# A nanobody at the surface of YoeB

The target was the putative mRNA interferase YoeB, from the Bacteroidota/Chlorobiota group.

Target sequence: MRLVRLDPDAVRDLAWWKGRHPQSVHKVVDLIDSIQHRPFDGPGNPEPLIGQLKGLWSRRIDDTHWLVYDVTADGIRVLACRYKLDEG

Starting nanobody (VHH): QVQLQESGGGLVQAGGSLRLSCAASGSVSGILNMDWDRQAPGKQRELVATIEDGGSLTYADSVKGRFTISRDNAKNTVYLQMNSLKPEDTAVYYCNASKRKIPLGTDEYWGQGTQVTVSS

In silico complex, binder last:
């Protein structure tokens, strides 16, 4: 239903995953599908981001990587899928 | 913002060995991985090996068991030890790095490449 658009950075991140960690590609695709249907609930522990990224949302890809997206009136914008949180 | 300098390429006989180096300089904090890629004439560039900031290693199937990527963090340098070289390993070898952008995104940096030629 919702249109999904990947930013150029997110496309590059996905290409990086494809050559090295193909299971992560499958996870990213599954998360995007979930976001398209339920943008604020579902797998990957959806959380709103704070600080400089306020207004954006995250879903966990693995122990150290997150997918970052924005929910707009027109759809879903994926900004990154190789993001690392600044916490230990 | 990051400069990558490759060295160690050259001409070697099949079965021989070479060690490539890639020294990173400039703003090196936030590097997520350093990779070796290669491009043979008339072919697409392909991943050879990756070392990630957490230590995880990835190798292309065609080089597993023959090539080893390693890192010296004190020198901001990665190495590619290439053993049991074959003529099909002939290519320009490129070092590249991904670096985190603040607040979001990733930048990619590439060296100029070093020629490796493996003769029969």
């Amino acid at each position: 239903m919702r249109l999904v658009r990947l930013d150029p950075d997110a496309v590059r991140d996905l290409a990086w995953w494809k050559g090295r960690h193909p299971q992560s590609v499958h996870k990213v695709v599954d998360l995007i599908d979930s976001i398209q249907h339920r943008p604020f609930d579902g797998p990957g522990n959806p959380e709103p981001l704070i600080g400089q990224l306020k207004g954006l949302w995250s879903r966990r890809i693995d122990d150290t990587h997150w997918l970052v997206y924005d929910v707009t009136a027109d759809g879903i914008r994926v900004l990154a899928c190789r993001y690392k949180l600044d916490e230990g | 913002q990051v400069q990558l300098q490759e060295s160690g390429g050259g001409l070697v006989q099949a079965g021989g060995s070479l060690r490539l180096s890639c020294a990173a300089s400039g703003s090196v904090s936030g590097i997520l991985n350093m990779d070796w890629d290669r491009q043979a004439p008339g072919k697409q560039r392909e991943l050879v090996a990756t070392i990630e900031d957490g230590g995880s290693l990835t190798y292309a199937d065609s080089v597993k068991g023959r090539f080893t990527i390693s890192r010296d963090n004190a020198k901001n340098t990665v190495y590619l030890q290439m053993n049991s070289l074959k003529p099909e390993d002939t290519a320009v070898y490129y070092c590249n790095a991904s670096k985190r952008k603040i607040p979001l995104g990733t930048d990619e940096y590439w060296g100029q490449g070093t020629q490796v030629t493996v003769s029969s």

Residues are numbered sequentially along each chain, not by an antibody scheme. Every structure and every effect of a swap was inferred from computed predictions, and nothing was measured.

## The site

The target offered a helical stretch bearing D9, R12, W16 and R20, a hydrophobic patch formed by L53, V68, L79, A80 and Y83, and a charged loop carrying R82 and K84. The starting binder's CDR1 and CDR2 lay around target W16, R20, H21, R82 and K84, while its CDR3 reached the patch and the nearby charges. Each round made one swap in the parent sequence, the best design up to that point.

## CDR3 and the target's charged residues

In round 1, introducing S to D at position 98 increased the binder's predicted affinity. This CDR3 serine had hydrogen-bonded to target R82, and aspartate made that link a salt bridge, plausibly a better match for a positive partner. Binder R100 also gained a hydrogen bond to the backbone of target K84, although binder K101 and T106 lost their bonds to target D9 and R12, respectively. D98 was carried forward.

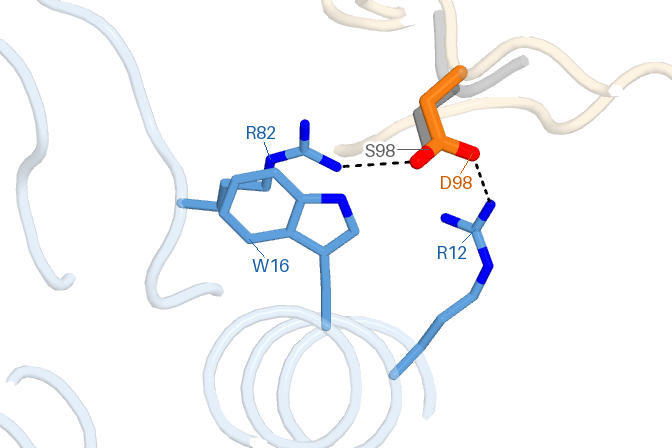
S to D at position 98 near target R12, W16 and R82, with the old side chain gray, the new one orange and target residues blue. These views use one predicted model apiece and draw its polar contacts as dashes; the text counts only contacts that most of the models share.

In round 2, T to V at position 106, also in CDR3, was expected to improve binding. Threonine had only grazed target R12 and D13; with valine, the backbone hydrogen bond to R12 returned. Valine has a similar shape but no hydroxyl to donate or accept a bond, so it may have helped indirectly, by settling the loop. V106 joined the parent sequence.

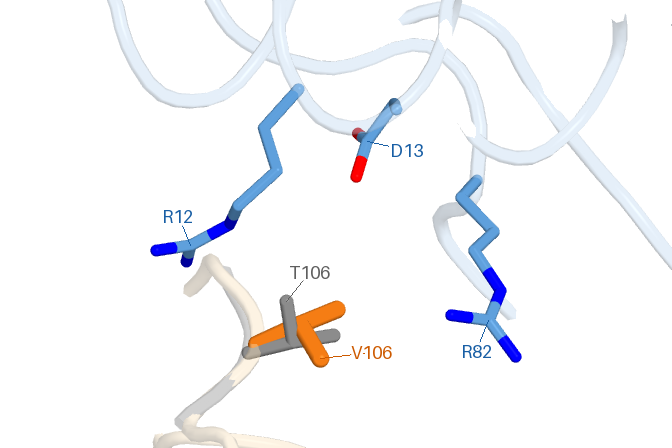
T to V at position 106, with target R12, D13 and R82.

Carrying R to L at position 100, the binder of round 3 was predicted to bind far worse than the parent sequence. Arginine had bonded to the backbone of target K84 and formed a salt bridge with target D86. Leucine could do neither and rested against target Y83, apparently a poor exchange. Binder K101 regained target D9 but came close to the like charge of target R12, and binder T58 and V106 lost their contacts. R100 stayed.

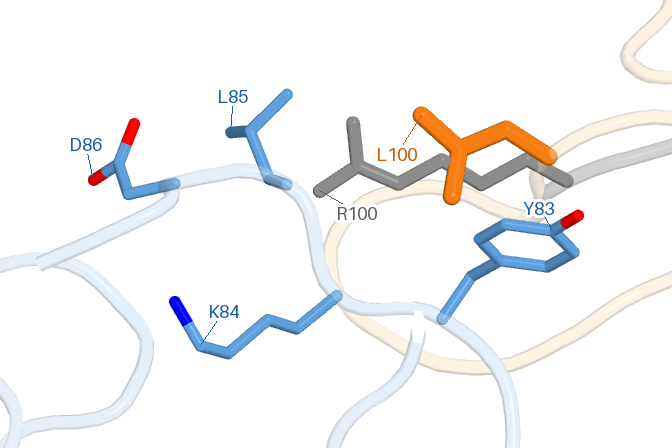
R to L at position 100, with target Y83, K84, L85 and D86.

## The CDR3 tip and CDR2 beside target W16

With I to P at position 102 in round 4, modelled binding was far weaker than for the parent sequence. This CDR3 isoleucine had only brushed target Q52, and proline made no lasting contact. Binder P103 lost target Q52, E52 lost target W16, and T58 lost target R20, though binder D37 gained a salt bridge to R20. Proline's restricted backbone may have reshaped the loop and shifted the binder. I102 was retained.

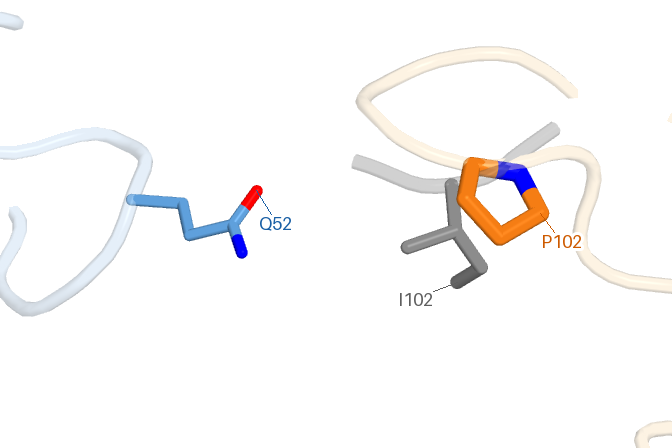
I to P at position 102, with target Q52.

In round 5, introducing E to Q at position 52 greatly decreased predicted affinity. The CDR2 glutamate had lain against target W16 and H21 and hydrogen-bonded to H21. The variant could not be placed reliably on the target, so its contacts were unknown. Glutamine is nearly the same size, which suggested that the charge or the two acceptor oxygens mattered. The swap was dropped.

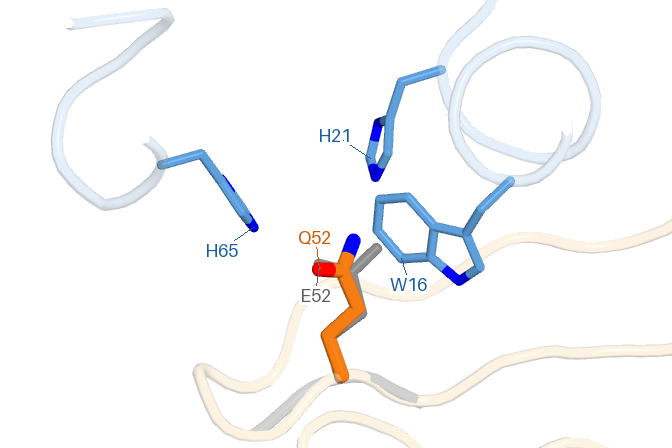
E to Q at position 52, laid onto the earlier design's pose, with target W16, H21 and H65.

## CDR3 from target R82 to the hydrophobic patch

In round 6, D to G at position 98 was expected to weaken binding. Aspartate had nestled against target R82 and paired with its charge, whereas glycine made no steady contact. Binder V106 moved against R82 and K101 reached target D9, but K101 also neared the positive target R12, and R100 lost its bond to the target K84 backbone. Having outdone both serine and glycine, aspartate stayed, its charge the likely advantage.

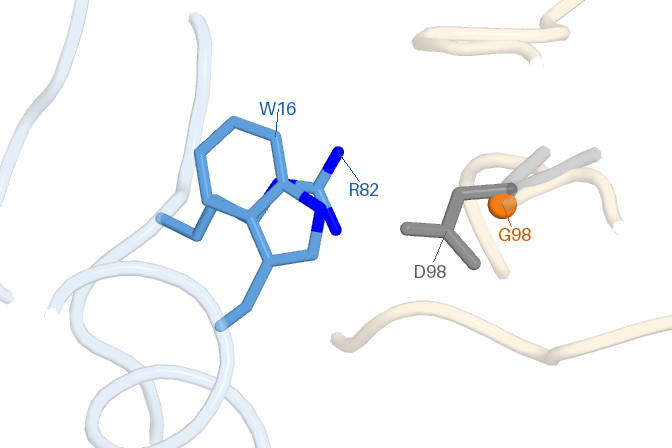
D to G at position 98, with target W16 and R82.

Carrying L to N at position 104, the binder of round 7 was predicted to bind far worse than the parent sequence. Leucine had sat among target L53, V68, L79, A80 and Y83, and the variant had no trustworthy bound arrangement. Burying an amide among such nonpolar groups would probably cost it its hydrogen bonds to water with little in return. L104 remained.

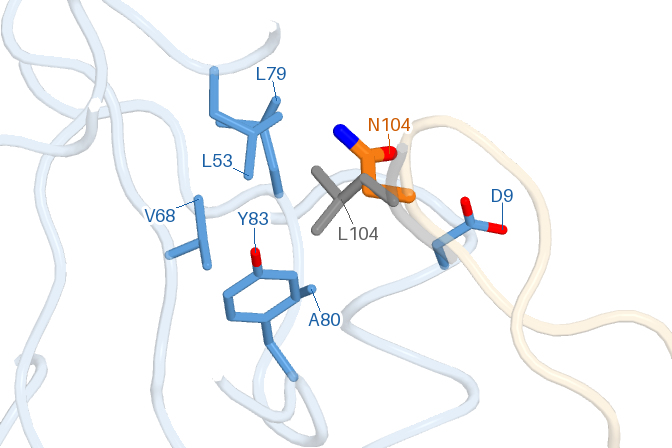
L to N at position 104, laid onto the earlier design's pose, with target D9, L53, V68, L79, A80 and Y83.

With K to R at position 101 in round 8, computed binding was stronger than for the parent sequence. Lysine had hardly reached target D9, but arginine formed a salt bridge with it, and binder T50 gained a contact with target R20. The charge was unchanged, so arginine's longer reach and broad guanidinium group probably made the difference. R101 entered the parent sequence.

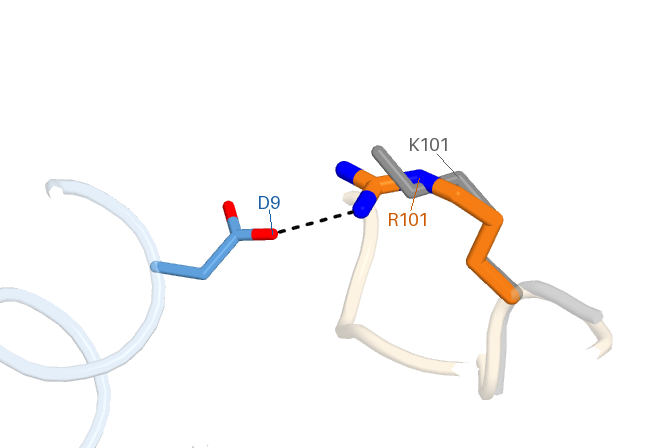
K to R at position 101, with target D9.

## The CDR3 tip at target Q52 and L53

In round 9, introducing I to F at position 102 decreased predicted affinity. Isoleucine's glancing touch on target Q52 disappeared, and the aromatic ring found no consistent partner. So small a change in contacts did not explain the result, though isoleucine may have been supporting the loop's shape. I102 stayed.

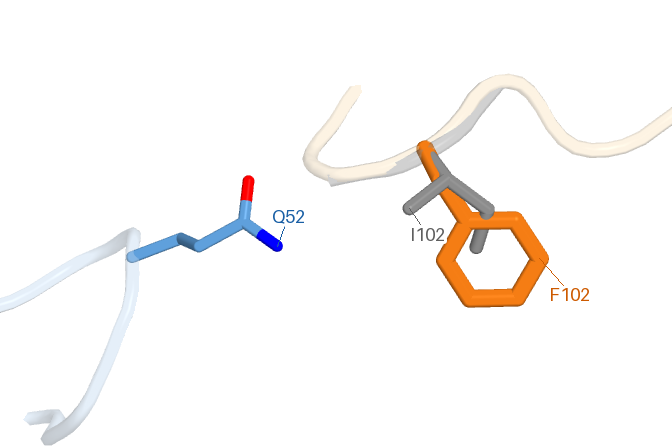
I to F at position 102, with target Q52.

In round 10, P to Q at position 103 was expected to weaken binding greatly. Proline had pressed against target Q52 and L53, and with glutamine the binder's placement became uncertain. A flexible polar side chain would plausibly lose both the compact contact and the backbone restraint next to binder L104. The swap was discarded.

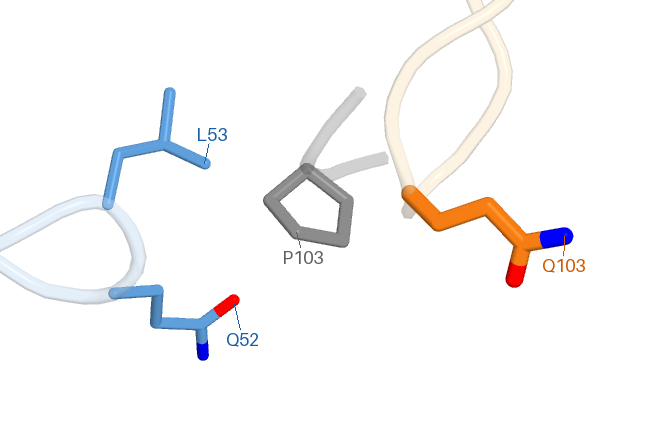
P to Q at position 103, with target Q52 and L53.

Carrying P to G at position 103, the binder of round 11 was predicted to bind far worse than the parent sequence. Again no dependable complex emerged. Glycine removed the ring that had met target Q52 and L53 and allowed the backbone much more freedom, so excess bulk could not be the only way to disturb this position. P103 was kept.

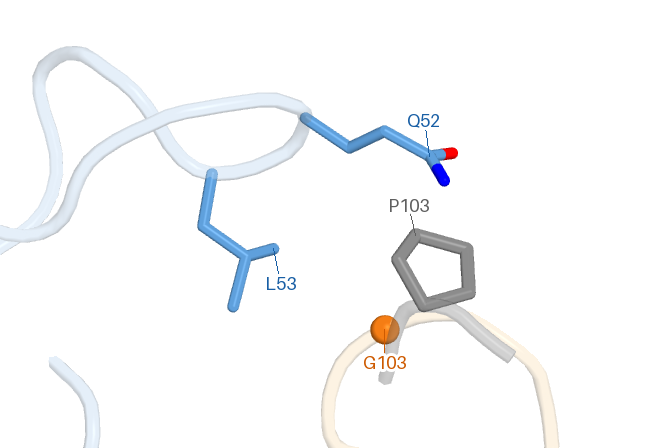
P to G at position 103, laid onto the earlier design's pose, with target Q52 and L53.

With L to I at position 104 in round 12, modelled binding was about the same as for the parent sequence. Isoleucine kept the contacts with target L53, V68 and A80 but not those with L79 and Y83, while binder D53 gained a salt bridge to target K84. The patch seemed to tolerate another aliphatic residue of the same size. With no clear gain, leucine stayed.

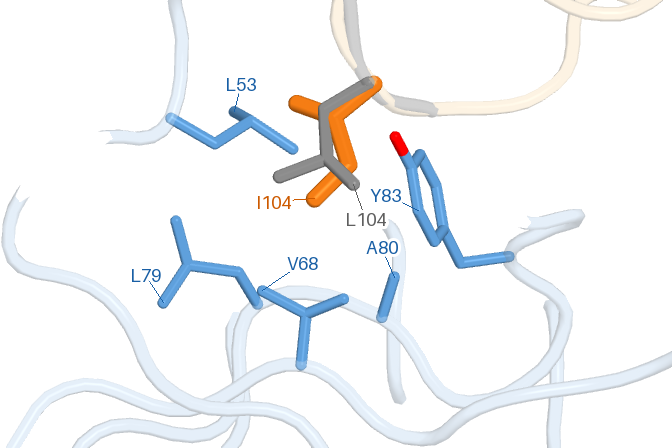
L to I at position 104, with target L53, V68, L79, A80 and Y83.

## CDR2 and CDR3 around target K84 and the patch

In round 13, introducing D to K at position 53 greatly decreased predicted affinity. This CDR2 aspartate was only marginally in touch with target K84 in the parent sequence, though they had formed a salt bridge in the starting design. The variant could not be positioned with confidence. Repulsion between the two lysines was a plausible cause, since charge acts beyond direct contact. D53 remained.

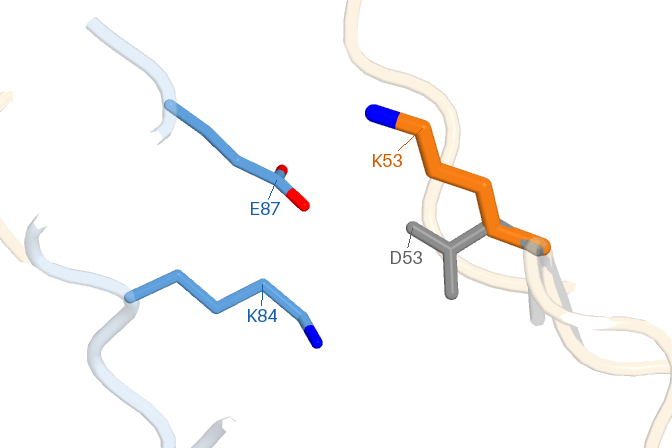
D to K at position 53, laid onto the earlier design's pose, with target K84 and E87.

In round 14, P to N at position 103 was expected to weaken binding greatly. Proline's fit against target Q52 and L53 gave way to an unresolved binding arrangement. Asparagine is common in turns, but it is polar and lacks the ring, and it apparently substituted no better than glutamine or glycine. The swap was set aside.

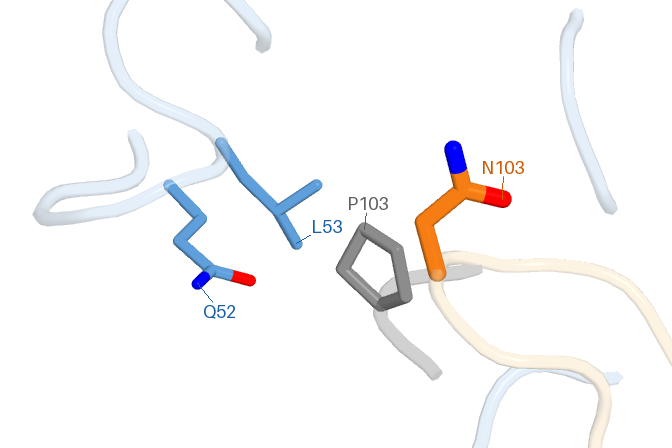
P to N at position 103, with target Q52 and L53.

Round 15 revisited I to P at position 102, now alongside R101, and the binder was predicted to bind far worse than the parent sequence. Proline again lacked isoleucine's faint contact with target Q52, and binder P103 again lost Q52. Binder R100 also lost its bond to the target K84 backbone, although D53 paired with that lysine. The repeated effect on P103 supported the idea of a distorted loop, and I102 stayed.

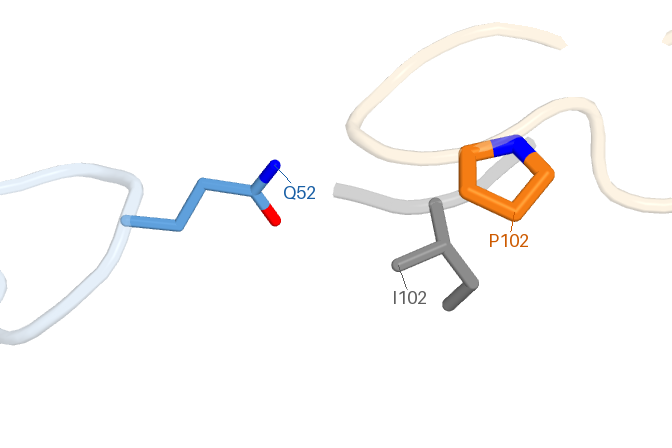
I to P at position 102, with target Q52.

With R to H at position 100 in round 16, computed binding was weaker than for the parent sequence. Here arginine had hydrogen-bonded to the backbone of target K84 and E87 and lain along E87. Histidine held no stable contact, and a new salt bridge from binder D53 to target K84 did not compensate. Like leucine, histidine probably lacked the reach and the array of hydrogen-bond donors this loop called for. R100 was retained.

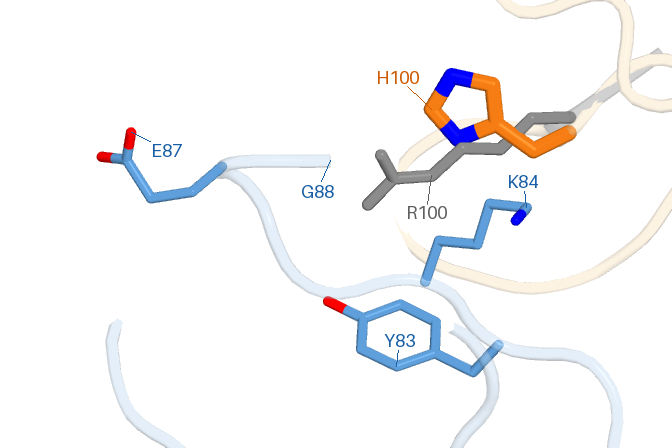
R to H at position 100, with target Y83, K84, E87 and G88.

In round 17, introducing L to F at position 104 greatly decreased predicted affinity. Phenylalanine touched everything leucine had and reached target L56 too, but binder P103 came away from target Q52 and L53. The larger ring may have levered its neighbor off the surface, so a broader contact at one position did not make a better interface. L104 stayed.

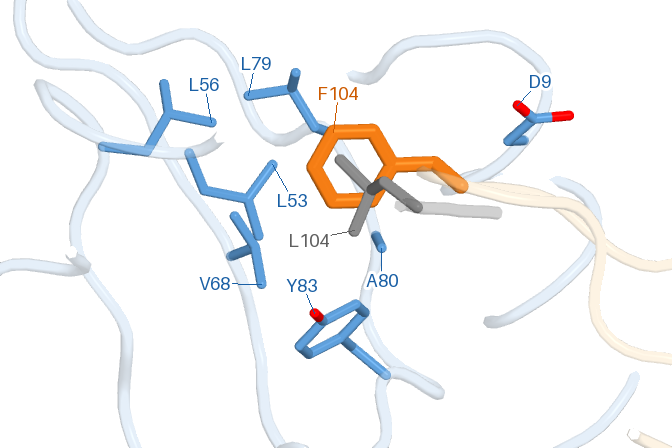
L to F at position 104, with target D9, L53, L56, V68, L79, A80 and Y83.

In round 18, P to I at position 103 was expected to weaken binding greatly. Isoleucine could in principle have offered target Q52 and L53 a nonpolar surface, as proline had, yet the variant found no convincing placement. Together with the glutamine, glycine and asparagine results, this pointed to proline's particular shape and backbone restraint. P103 remained.

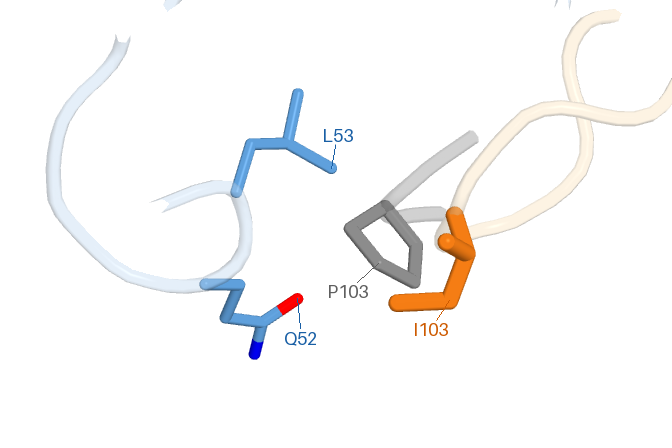
P to I at position 103, with target Q52 and L53.

## The complex

The best design was the one from round 8, combining S to D at position 98, R in place of K at position 101, and T to V at position 106. It was predicted to bind far better than the starting nanobody, with a confidently modelled interface in which binder D98 formed salt bridges with both R12 and R82 of the target.

Final sequence: QVQLQESGGGLVQAGGSLRLSCAASGSVSGILNMDWDRQAPGKQRELVATIEDGGSLTYADSVKGRFTISRDNAKNTVYLQMNSLKPEDTAVYYCNADKRRIPLGVDEYWGQGTQVTVSS

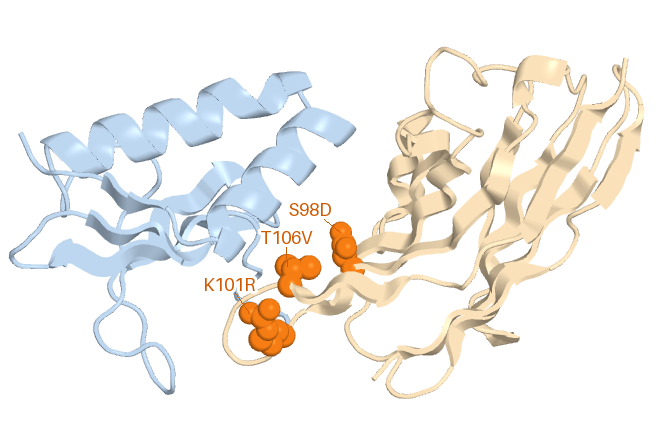
The whole final complex, with the target pale blue, the binder pale orange and the side chains that differ from the start as orange spheres.

## What YoeB wants from a binder

The predictions favored a snug nonpolar CDR3 tip: proline at binder position 103 against target Q52 and L53, and leucine or isoleucine at 104 in the hydrophobic patch. Isoleucine at 102 and valine at 106 were preferred despite little direct contact, perhaps for loop shape.

Around that tip, they favored specific charged side chains: aspartate at 98 for target R12 and R82, arginine at 100 for the backbone of target K84 and E87, arginine at 101 for target D9, and glutamate at 52 beside target W16 and H21. Binder L32, N33, D35, L47 and T50 also contacted the target but were never varied.

The predictions argued against replacing P103, a polar or bulky aromatic residue at 104, proline or phenylalanine at 102, shorter side chains at 100, removing the negative charge at 52 or 98, and a positive charge at 53 facing target K84.